Mutating an antibody Fv against a DUF86 domain-containing protein

The target is an archaeal DUF86 domain-containing protein: MKRKFRLFLKDILDNGEKIHLFIGSMGYDDFCRDEKTIYAVARCLEIIGESVAYIPEEFRKEHPTVPWSDLKSFRNQVIHKYWNLDLEILWDIIQNYIDPLKEEIGKILDEEE

The starting Fv, numbered sequentially along each chain (H: marks heavy, L: marks light, and target residues have no prefix), is: VH: EVKLVESGGGLVKPGGSLKLSCTASGITISKYEMSWVRQIPEKRLEWVASIGIGGSIYYPDSVKGRFTISRDNVRNILYLQMSSLRSEDTALYYCARLRISNYWGQGTLVTVSS VL: DIVMTQAAFSNPVTLGTSASISCRSTKSLLKSSGKNNLYWYLQKPGQSPQLLIYQASNRASGVPDRFSSSGSGTDFTLRISRVEAEDVGVYYCAQLLGFTSTFGGGTKLEIK

Computed backbone of the complex, before any changes:
Amino acid sequence: MKRKFRLFLKDILDNGEKIHLFIGSMGYDDFCRDEKTIYAVARCLEIIGESVAYIPEEFRKEHPTVPWSDLKSFRNQVIHKYWNLDLEILWDIIQNYIDPLKEEIGKILDEEE
Amino acid sequence: EVKLVESGGGLVKPGGSLKLSCTASGITISKYEMSWVRQIPEKRLEWVASIGIGGSIYYPDSVKGRFTISRDNVRNILYLQMSSLRSEDTALYYCARLRISNYWGQGTLVTVSS
Amino acid sequence: DIVMTQAAFSNPVTLGTSASISCRSTKSLLKSSGKNNLYWYLQKPGQSPQLLIYQASNRASGVPDRFSSSGSGTDFTLRISRVEAEDVGVYYCAQLLGFTSTFGGGTKLEIK
């Protein structure tokens, strides 16, 4: 049986993969100078945060290793600070949250098959 | 200038409770993952709690169920509520930002002794 | 849990020569991004720890270029060229994979 919210789990994973694709081998200084990549990554984080809202709370409780409330906060970081993005915070999110997010969501999606 | 100042350490008996505070200035702690790390003098560092930017909370098994990290975003204070304290919890407790924007306090000493 | 292993002491070094400090993890720290989630900290005598290296290869702000780090996966090495007296202290490796953190036991740098 397929769950309606599976597409939102796929959106989270896909946008995590896009972030890594867009960053490539970039270091922090290169990232700060690449406005196109900054906007693309910021949009990916916004989509990740928005997608969490469509994952039922009961399902989220079943998977406590995923930091659902932190993911949801990505949207607030992007929307609230759009003109004056704190690039250090953005880079921190990219470097520390995206790999474990992809791993945990990938496990969930594999279990649903 | 970023400053992290821990307080609330002291002597407590086994089984007792203690609440540590970390007052932050020059940094808005709600925008960062913040951590508590402890150290027995001349011994290893041990991570004991983290709270993420959206309030996600993590503990190692050694303290899970006994320690609670929290924060007051208005007052810019990080907390560690410790309960069911054991002698092995005796350590210098640091409030820290561990990652790229790296900051540590000076630590507050917790001694658990009969 | 990921275990981070370091020898408790480095081989003693003469001031102005090179030192190497090893770190091993029980699980690969290499991520699909191509970055290794390994961090190095220095704790000088009487001080709080301070970050030296992030993501296995990047120096933190203000860290001299005589500090470098190499390795990938499970094996990592911090190198210090031209060791100075101020480099004395304990060097910790750590993994900071998003949701949990683990420190190595620390390696004390000894000078002859």

All structures and outcomes here are computed predictions rather than measurements.

The first variant combines H:Gly54Tyr and H:Gly55Ile in CDR-H2. Both glycines hydrogen bond to Asp70 through their backbones, and H:Gly54 also bonds to Ser69. The model says the pair greatly weakens the interface relative to the starting design, which remains the baseline, the best design so far. The complex cannot be placed reliably, so there are no new contacts to read. Bulky side chains may not fit where the loop lies so close to a target helix.

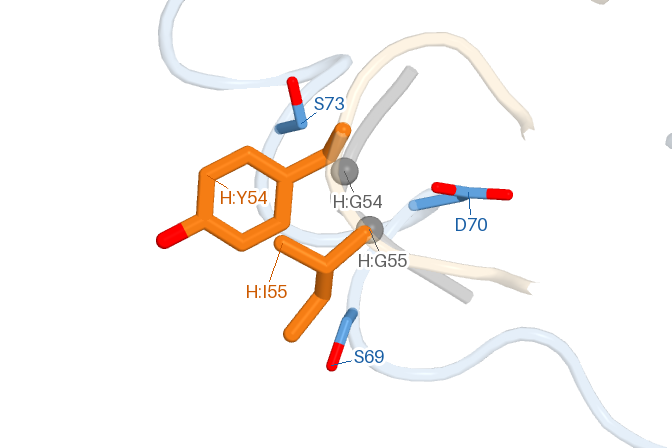
H:Gly54Tyr and H:Gly55Ile near Ser69, Asp70 and Ser73, with old side chains in gray, new ones in orange and target residues in blue. Only one of the repeated predictions is pictured each time, with dashes for its possible hydrogen bonds; some don't hold up in repeat predictions, and the text doesn't count them.

H:Gly55Lys changes only the second glycine, whose backbone bonds to Asp70. Our calculations indicate that it disfavors complex formation. The lysine keeps that bond, but neighboring H:Ser56 loses some contacts with Ser69 and Asp70. A shift in the loop may outweigh any benefit of a positive charge near the aspartate.

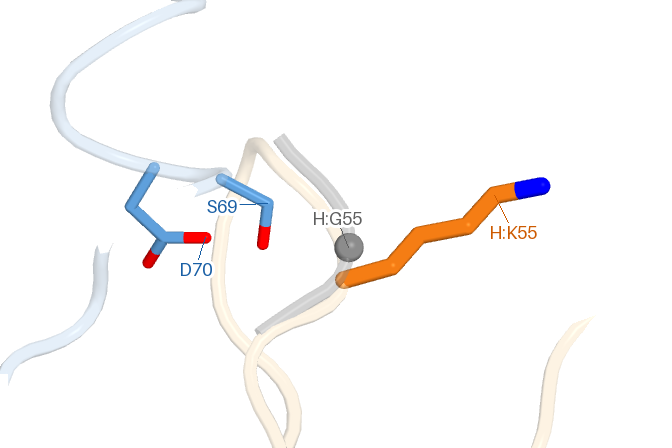
H:Gly55Lys beside Ser69 and Asp70.

H:Gly54Ala adds just a methyl group to the glycine that bonds to Ser69 and Asp70. With it applied, predicted binding is sharply reduced, and again no reliable complex emerges. Glycine adopts backbone angles that are costly for other residues, and this turn may depend on that freedom.

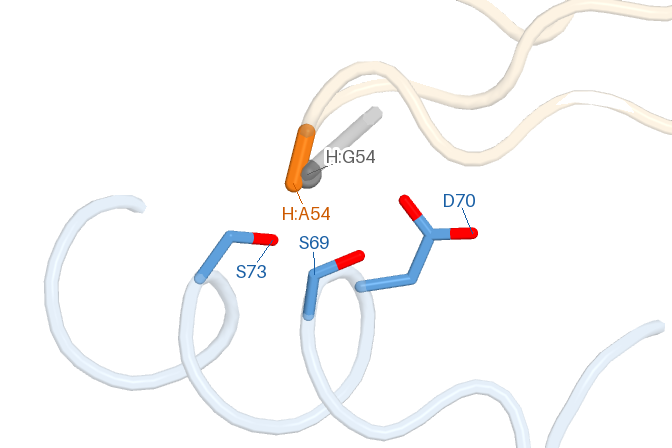
H:Gly54Ala beside Ser69, Asp70 and Ser73.

H:Tyr32Thr removes a CDR-H1 ring that rests against Ile89. The variant is predicted to be on par with the baseline and, like any tie, is not kept. Threonine only grazes Asp92, while H:Glu33 gains a hydrogen bond to Asn96 and L:Tyr39 loses one. The ring appears dispensable here.

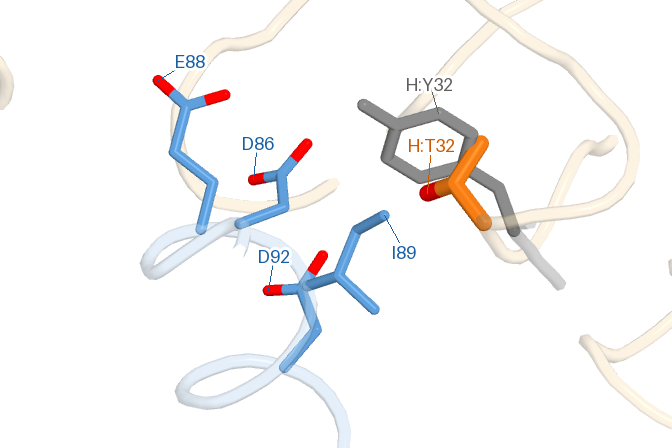
H:Tyr32Thr with Glu88, Ile89 and Asp92.

L:Lys31Ser and L:Tyr39Ala alter CDR-L1, where the lysine lies against Asp99 and the tyrosine hydrogen bonds to Asn96. The model says the pair greatly strengthens the interface, and both mutations enter the baseline. Serine touches Asp99 and hydrogen bonds to it, while alanine makes no lasting contact. Across the interface, H:Ile53 gains packing and a backbone bond with Tyr97. The smaller residues may let the Fv settle differently, though neither can be credited alone.

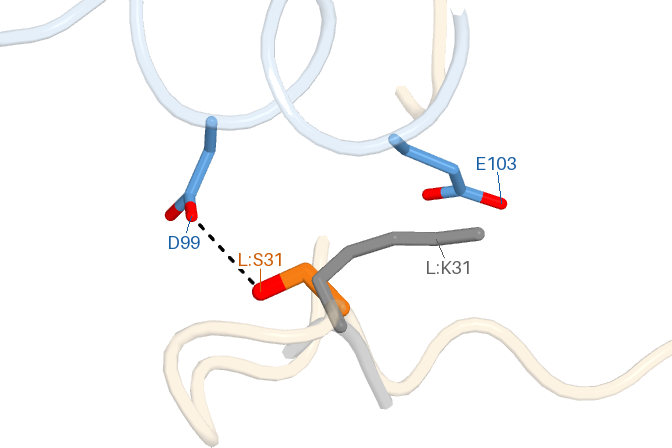
L:Lys31Ser near Asp99 and Glu103, with the old binder superimposed on the new pose.

H:Lys31Met and H:Arg97Tyr replace a CDR-H1 lysine touching Ile89 and a CDR-H3 arginine that forms a salt bridge with Asp92. Our calculations indicate that they strongly disfavor complex formation. Methionine still touches Ile89, and tyrosine meets Asp92 with packing and a hydrogen bond. The salt bridge is gone, however, and H:Ile53 loses backbone bonds to Asp70 and Tyr97, so the cost may extend beyond the mutated sites.

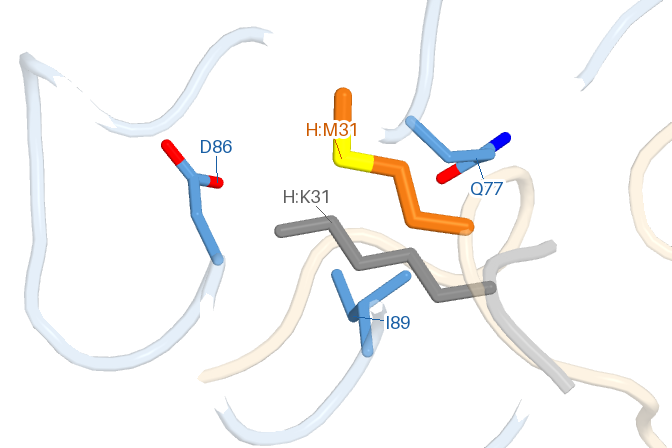
H:Lys31Met with Gln77, Asp86 and Ile89.

H:Lys31Asp reverses the charge beside Ile89, while H:Arg99Thr shortens a CDR-H3 residue lying against Asn96. With both applied, binding is expected to be reduced. Yet aspartate keeps the Ile89 contact and forms a salt bridge with Lys81, and threonine hydrogen bonds to Asp92 and Asn96. Although H:Tyr58 loses its packing against Thr65, the contacts do not readily explain the decline.

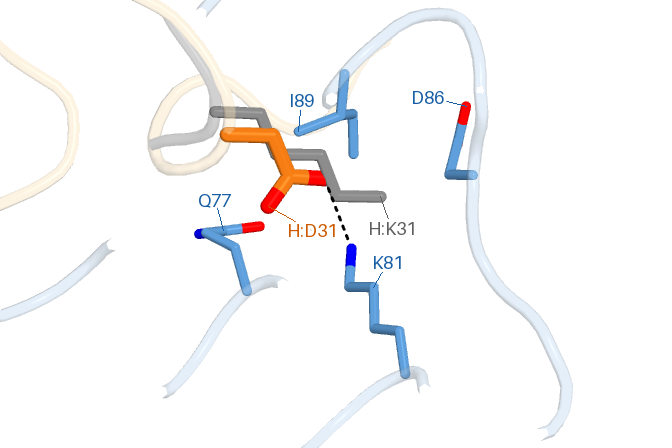
H:Lys31Asp with Gln77, Lys81 and Ile89.

H:Ile53Leu and L:Phe99Leu change two hydrophobic residues. The CDR-H2 isoleucine nestles among Asp70, Phe74, Gln77, Ile93 and Tyr97, and the CDR-L3 phenylalanine among Pro67, Tyr97, Pro100 and Leu101. The prediction is a much poorer binder than the baseline. H:Leu53 loses Phe74 and its backbone hydrogen bonds, while L:Leu99 no longer reaches Pro100 or Leu101. Shape seems to matter at one or both sites, beyond hydrophobicity alone.

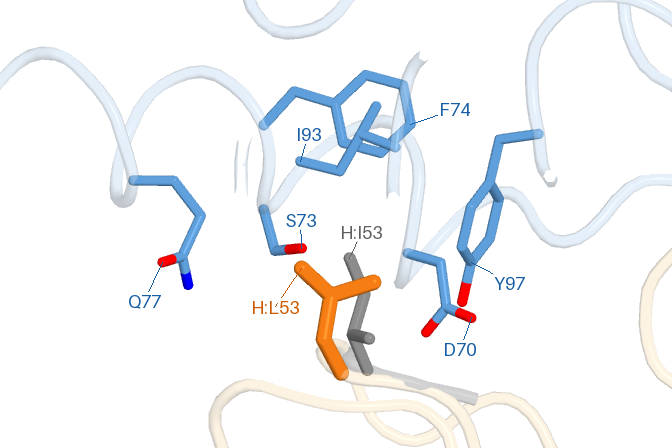
H:Ile53Leu among Asp70, Phe74, Gln77, Ile93 and Tyr97.

H:Tyr58Trp enlarges a CDR-H2 ring that touches Thr65 and Pro67 and hydrogen bonds to the Thr65 backbone. The model says the interface stays about as strong. Tryptophan retains only the Pro67 contact, while H:Gly54 regains a bond to Ser69, so losses and gains may cancel.

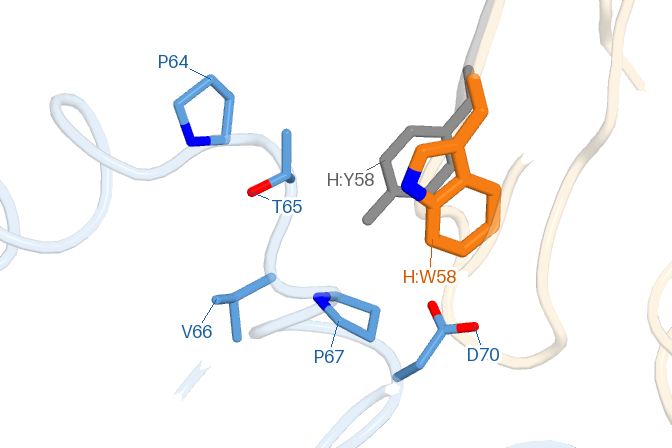
H:Tyr58Trp beside Pro64, Thr65, Val66 and Pro67.

H:Ile53Val trims the isoleucine that reaches Phe74, Ile93 and Tyr97, and H:Arg99Ser replaces the arginine against Asn96. Our calculations indicate that the pair disfavors complex formation. Serine hydrogen bonds to Asp92 and Asn96, but valine keeps only its packing against Asp70 and a backbone bond to Tyr97. The new polar bonds probably cannot repay the lost hydrophobic contact.

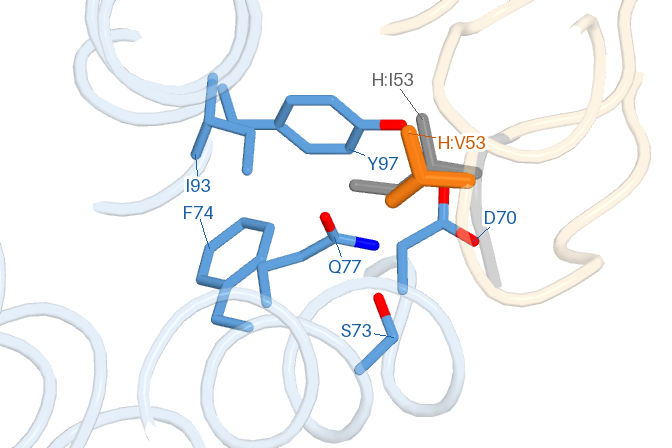
H:Ile53Val among Asp70, Phe74, Ile93 and Tyr97.

H:Ser30Ala removes the hydroxyl from a CDR-H1 residue that just brushes Gln77. With it applied, predicted binding is maintained. Alanine has no persistent partner on the target, which suggests that this peripheral position has little to lose.

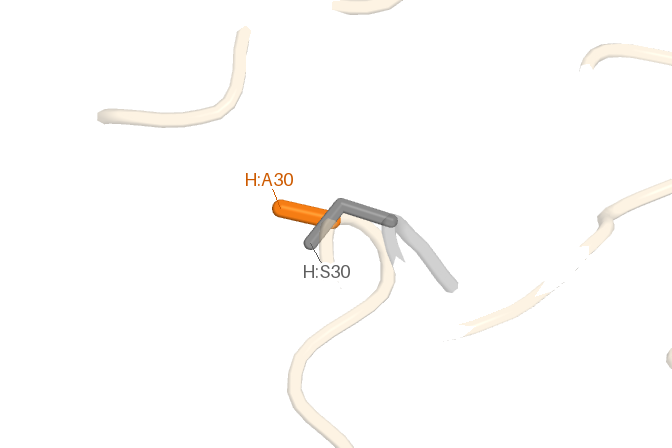
H:Ser30Ala, with no target residue near enough to draw.

H:Glu33Val replaces a CDR-H1 acid that only skims Tyr97. The modelled binder is likely on par with the baseline. Valine settles against Asn96 and Tyr97, but this extra packing brings no clear benefit, and glutamate stays.

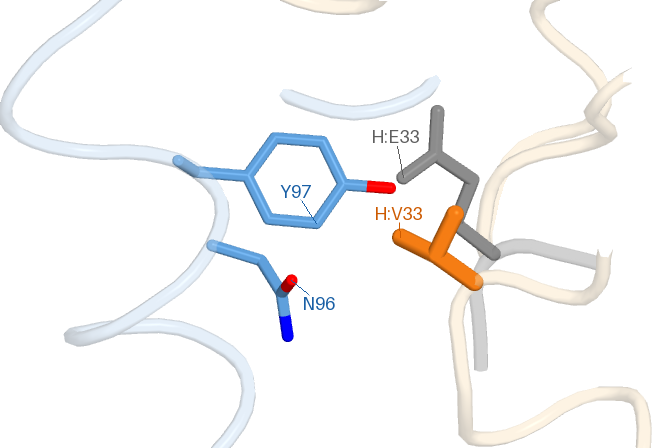
H:Glu33Val beside Asn96 and Tyr97.

L:Ser31Tyr revisits the serine that touches and hydrogen bonds to Asp99. The model says it strengthens the interface, and it joins the baseline. Tyrosine gives up the hydrogen bond but lies across Asp99, Pro100 and Glu103, while L:Lys35 gains a salt bridge to Asp99. A broad ring probably covers this helical surface better than a small polar group.

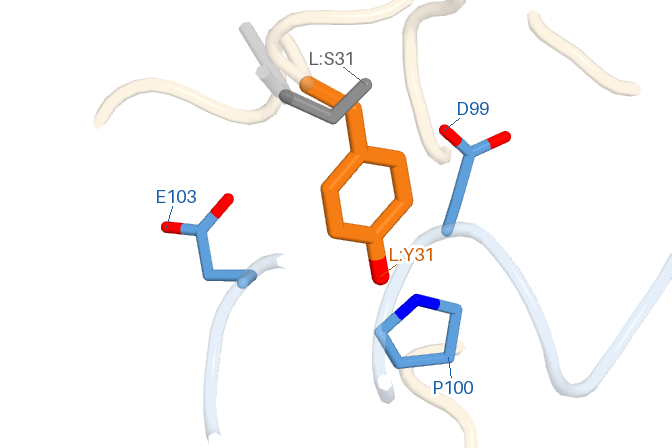
L:Ser31Tyr with Asp99, Pro100 and Glu103.

H:Ile53Thr and H:Ser56Arg both alter CDR-H2. The isoleucine contacts Asp70, Phe74, Ile93 and Tyr97, and the serine hydrogen bonds to Pro67, Ser69 and Asp70. With both applied, predicted binding falls steeply. Threonine bonds only to Ser73 and arginine only to the Pro64 backbone, while H:Gly55 and H:Tyr58 lose hydrogen bonds. A polar group at a hydrophobic site and a long side chain in a tight network plausibly dislodge the loop.

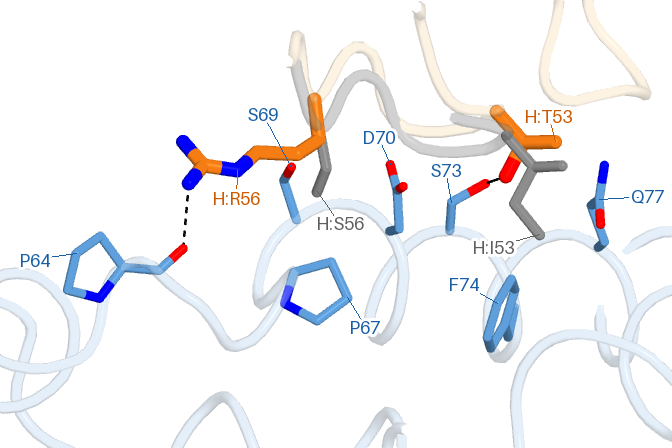
H:Ile53Thr and H:Ser56Arg with Pro64, Pro67, Asp70, Ser73 and Phe74.

H:Arg97Leu and H:Arg99Gln replace the arginines that pair with Asp92 and lean on Asn96, respectively. The variant is expected to bind about as well as the baseline. Leucine makes no stable contact, glutamine stays against Asn96, and H:Ser101 picks up a hydrogen bond to Asp92. The salt bridge thus looks replaceable, so its loss may not explain the earlier result with H:Arg97Tyr.

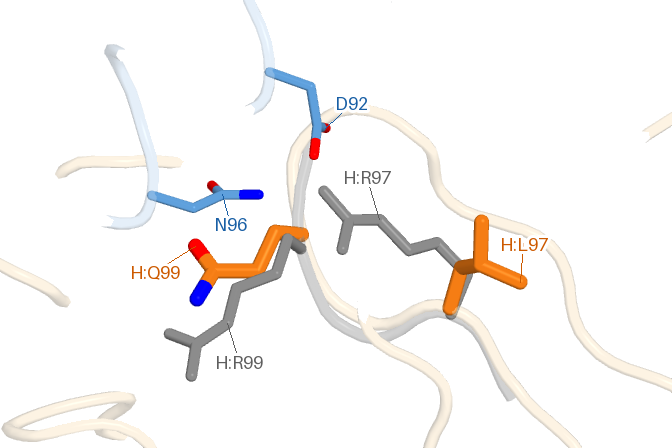
H:Arg97Leu and H:Arg99Gln near Asp92 and Asn96.

H:Glu33Phe and H:Arg99Gly replace a glutamate that now has no regular target contact and the arginine resting on Asn96. The model says they strengthen the interface, and both are carried forward. Phenylalanine only grazes Asp70 and Tyr97, and glycine hardly meets Asn96. Meanwhile, H:Gly54 and H:Ser56 form new hydrogen bonds to Ser69, although H:Ser56 sheds other contacts. The benefit may be indirect, through the seating of CDR-H2, and cannot be assigned to either mutation.

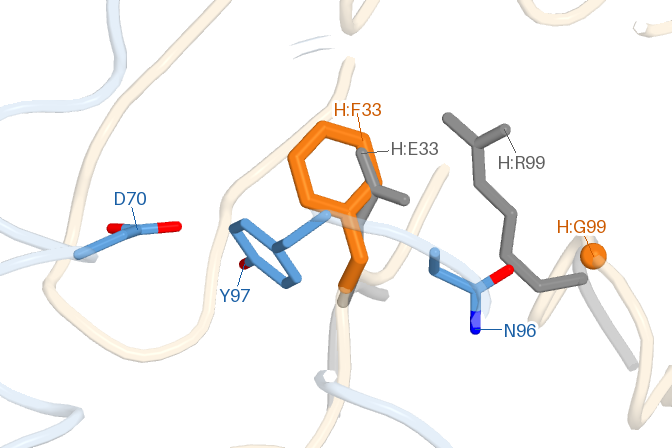
H:Glu33Phe and H:Arg99Gly with Asp70, Asn96 and Tyr97.

H:Lys31Tyr puts a ring in place of the lysine touching Ile89. Our calculations indicate that it is neutral toward complex formation. Tyrosine reaches Gln77 and Lys81 as well as Ile89, but L:Lys27 now sits near Lys107, and their repulsion may offset the wider contact.

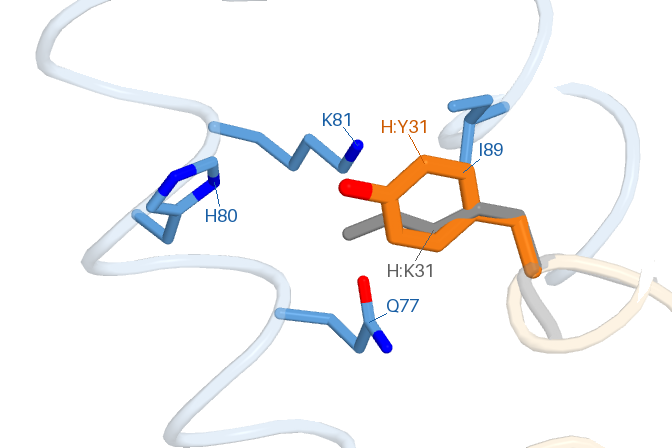
H:Lys31Tyr with Gln77, His80, Lys81 and Ile89.

H:Gly54His adds a ring where the backbone bonds to Ser69 and Asp70. With it applied, computed binding is reduced. Histidine keeps those bonds, adds another to Ser69 and touches Asp70 and Ser73, but H:Ser56 loses its bonds to Ser69. As with tyrosine and alanine, a side chain here seems to disturb the loop.

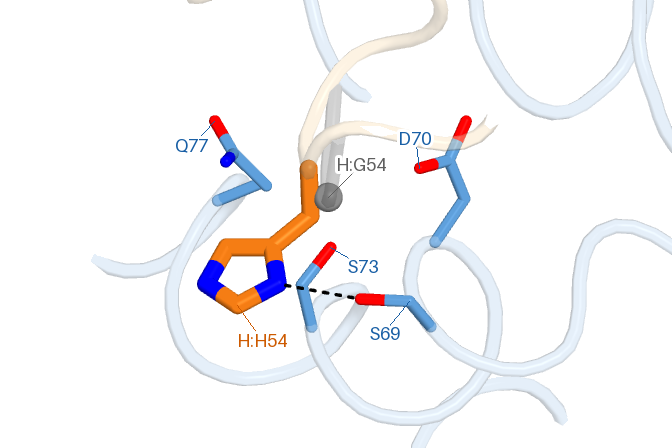
H:Gly54His beside Ser69, Asp70, Ser73 and Gln77.

The best design carries H:Glu33Phe, H:Arg99Gly, L:Lys31Tyr (by way of serine) and L:Tyr39Ala. Its interface is modelled with confidence, and it is predicted to bind far better than the starting Fv. Its sequence is: VH: EVKLVESGGGLVKPGGSLKLSCTASGITISKYFMSWVRQIPEKRLEWVASIGIGGSIYYPDSVKGRFTISRDNVRNILYLQMSSLRSEDTALYYCARLGISNYWGQGTLVTVSS VL: DIVMTQAAFSNPVTLGTSASISCRSTKSLLYSSGKNNLAWYLQKPGQSPQLLIYQASNRASGVPDRFSSSGSGTDFTLRISRVEAEDVGVYYCAQLLGFTSTFGGGTKLEIK

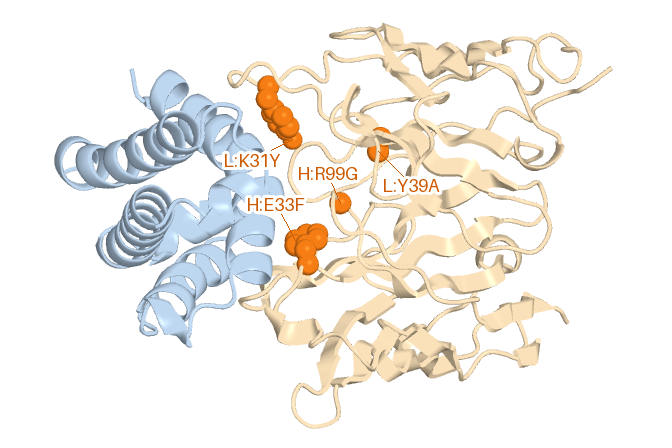
The final complex, with the target in pale blue, the binder in pale orange and side chains that differ from the start as orange spheres.

Against this target, the predictions favor an undisturbed CDR-H2. H:Gly54, H:Gly55 and the small, polar H:Ser56 hydrogen bond to the Ser69 and Asp70 patch, while H:Ile53 reaches Phe74 and Ile93. On the light chain, they favor aromatic rings: L:Tyr31 across Asp99, Pro100 and Glu103, and L:Phe99 against Pro67, Tyr97 and Pro100, with L:Lys35 supplying a positive partner for Asp99. They also favor the small L:Ala39 and H:Gly99 and the aromatic H:Phe33, though the evidence for these, as for H:Ile53, H:Ser56 and L:Phe99, comes from paired mutations.

Heavy-chain positions 30, 31, 32 and 58 each tolerate a substitution without predicted gain, and the salt bridge from H:Arg97 to Asp92 appears optional. What the predictions disfavor is any tested replacement of the two CDR-H2 glycines, and any tested variant that reshapes H:Ile53. New contacts are best sought where they leave that loop's fit intact.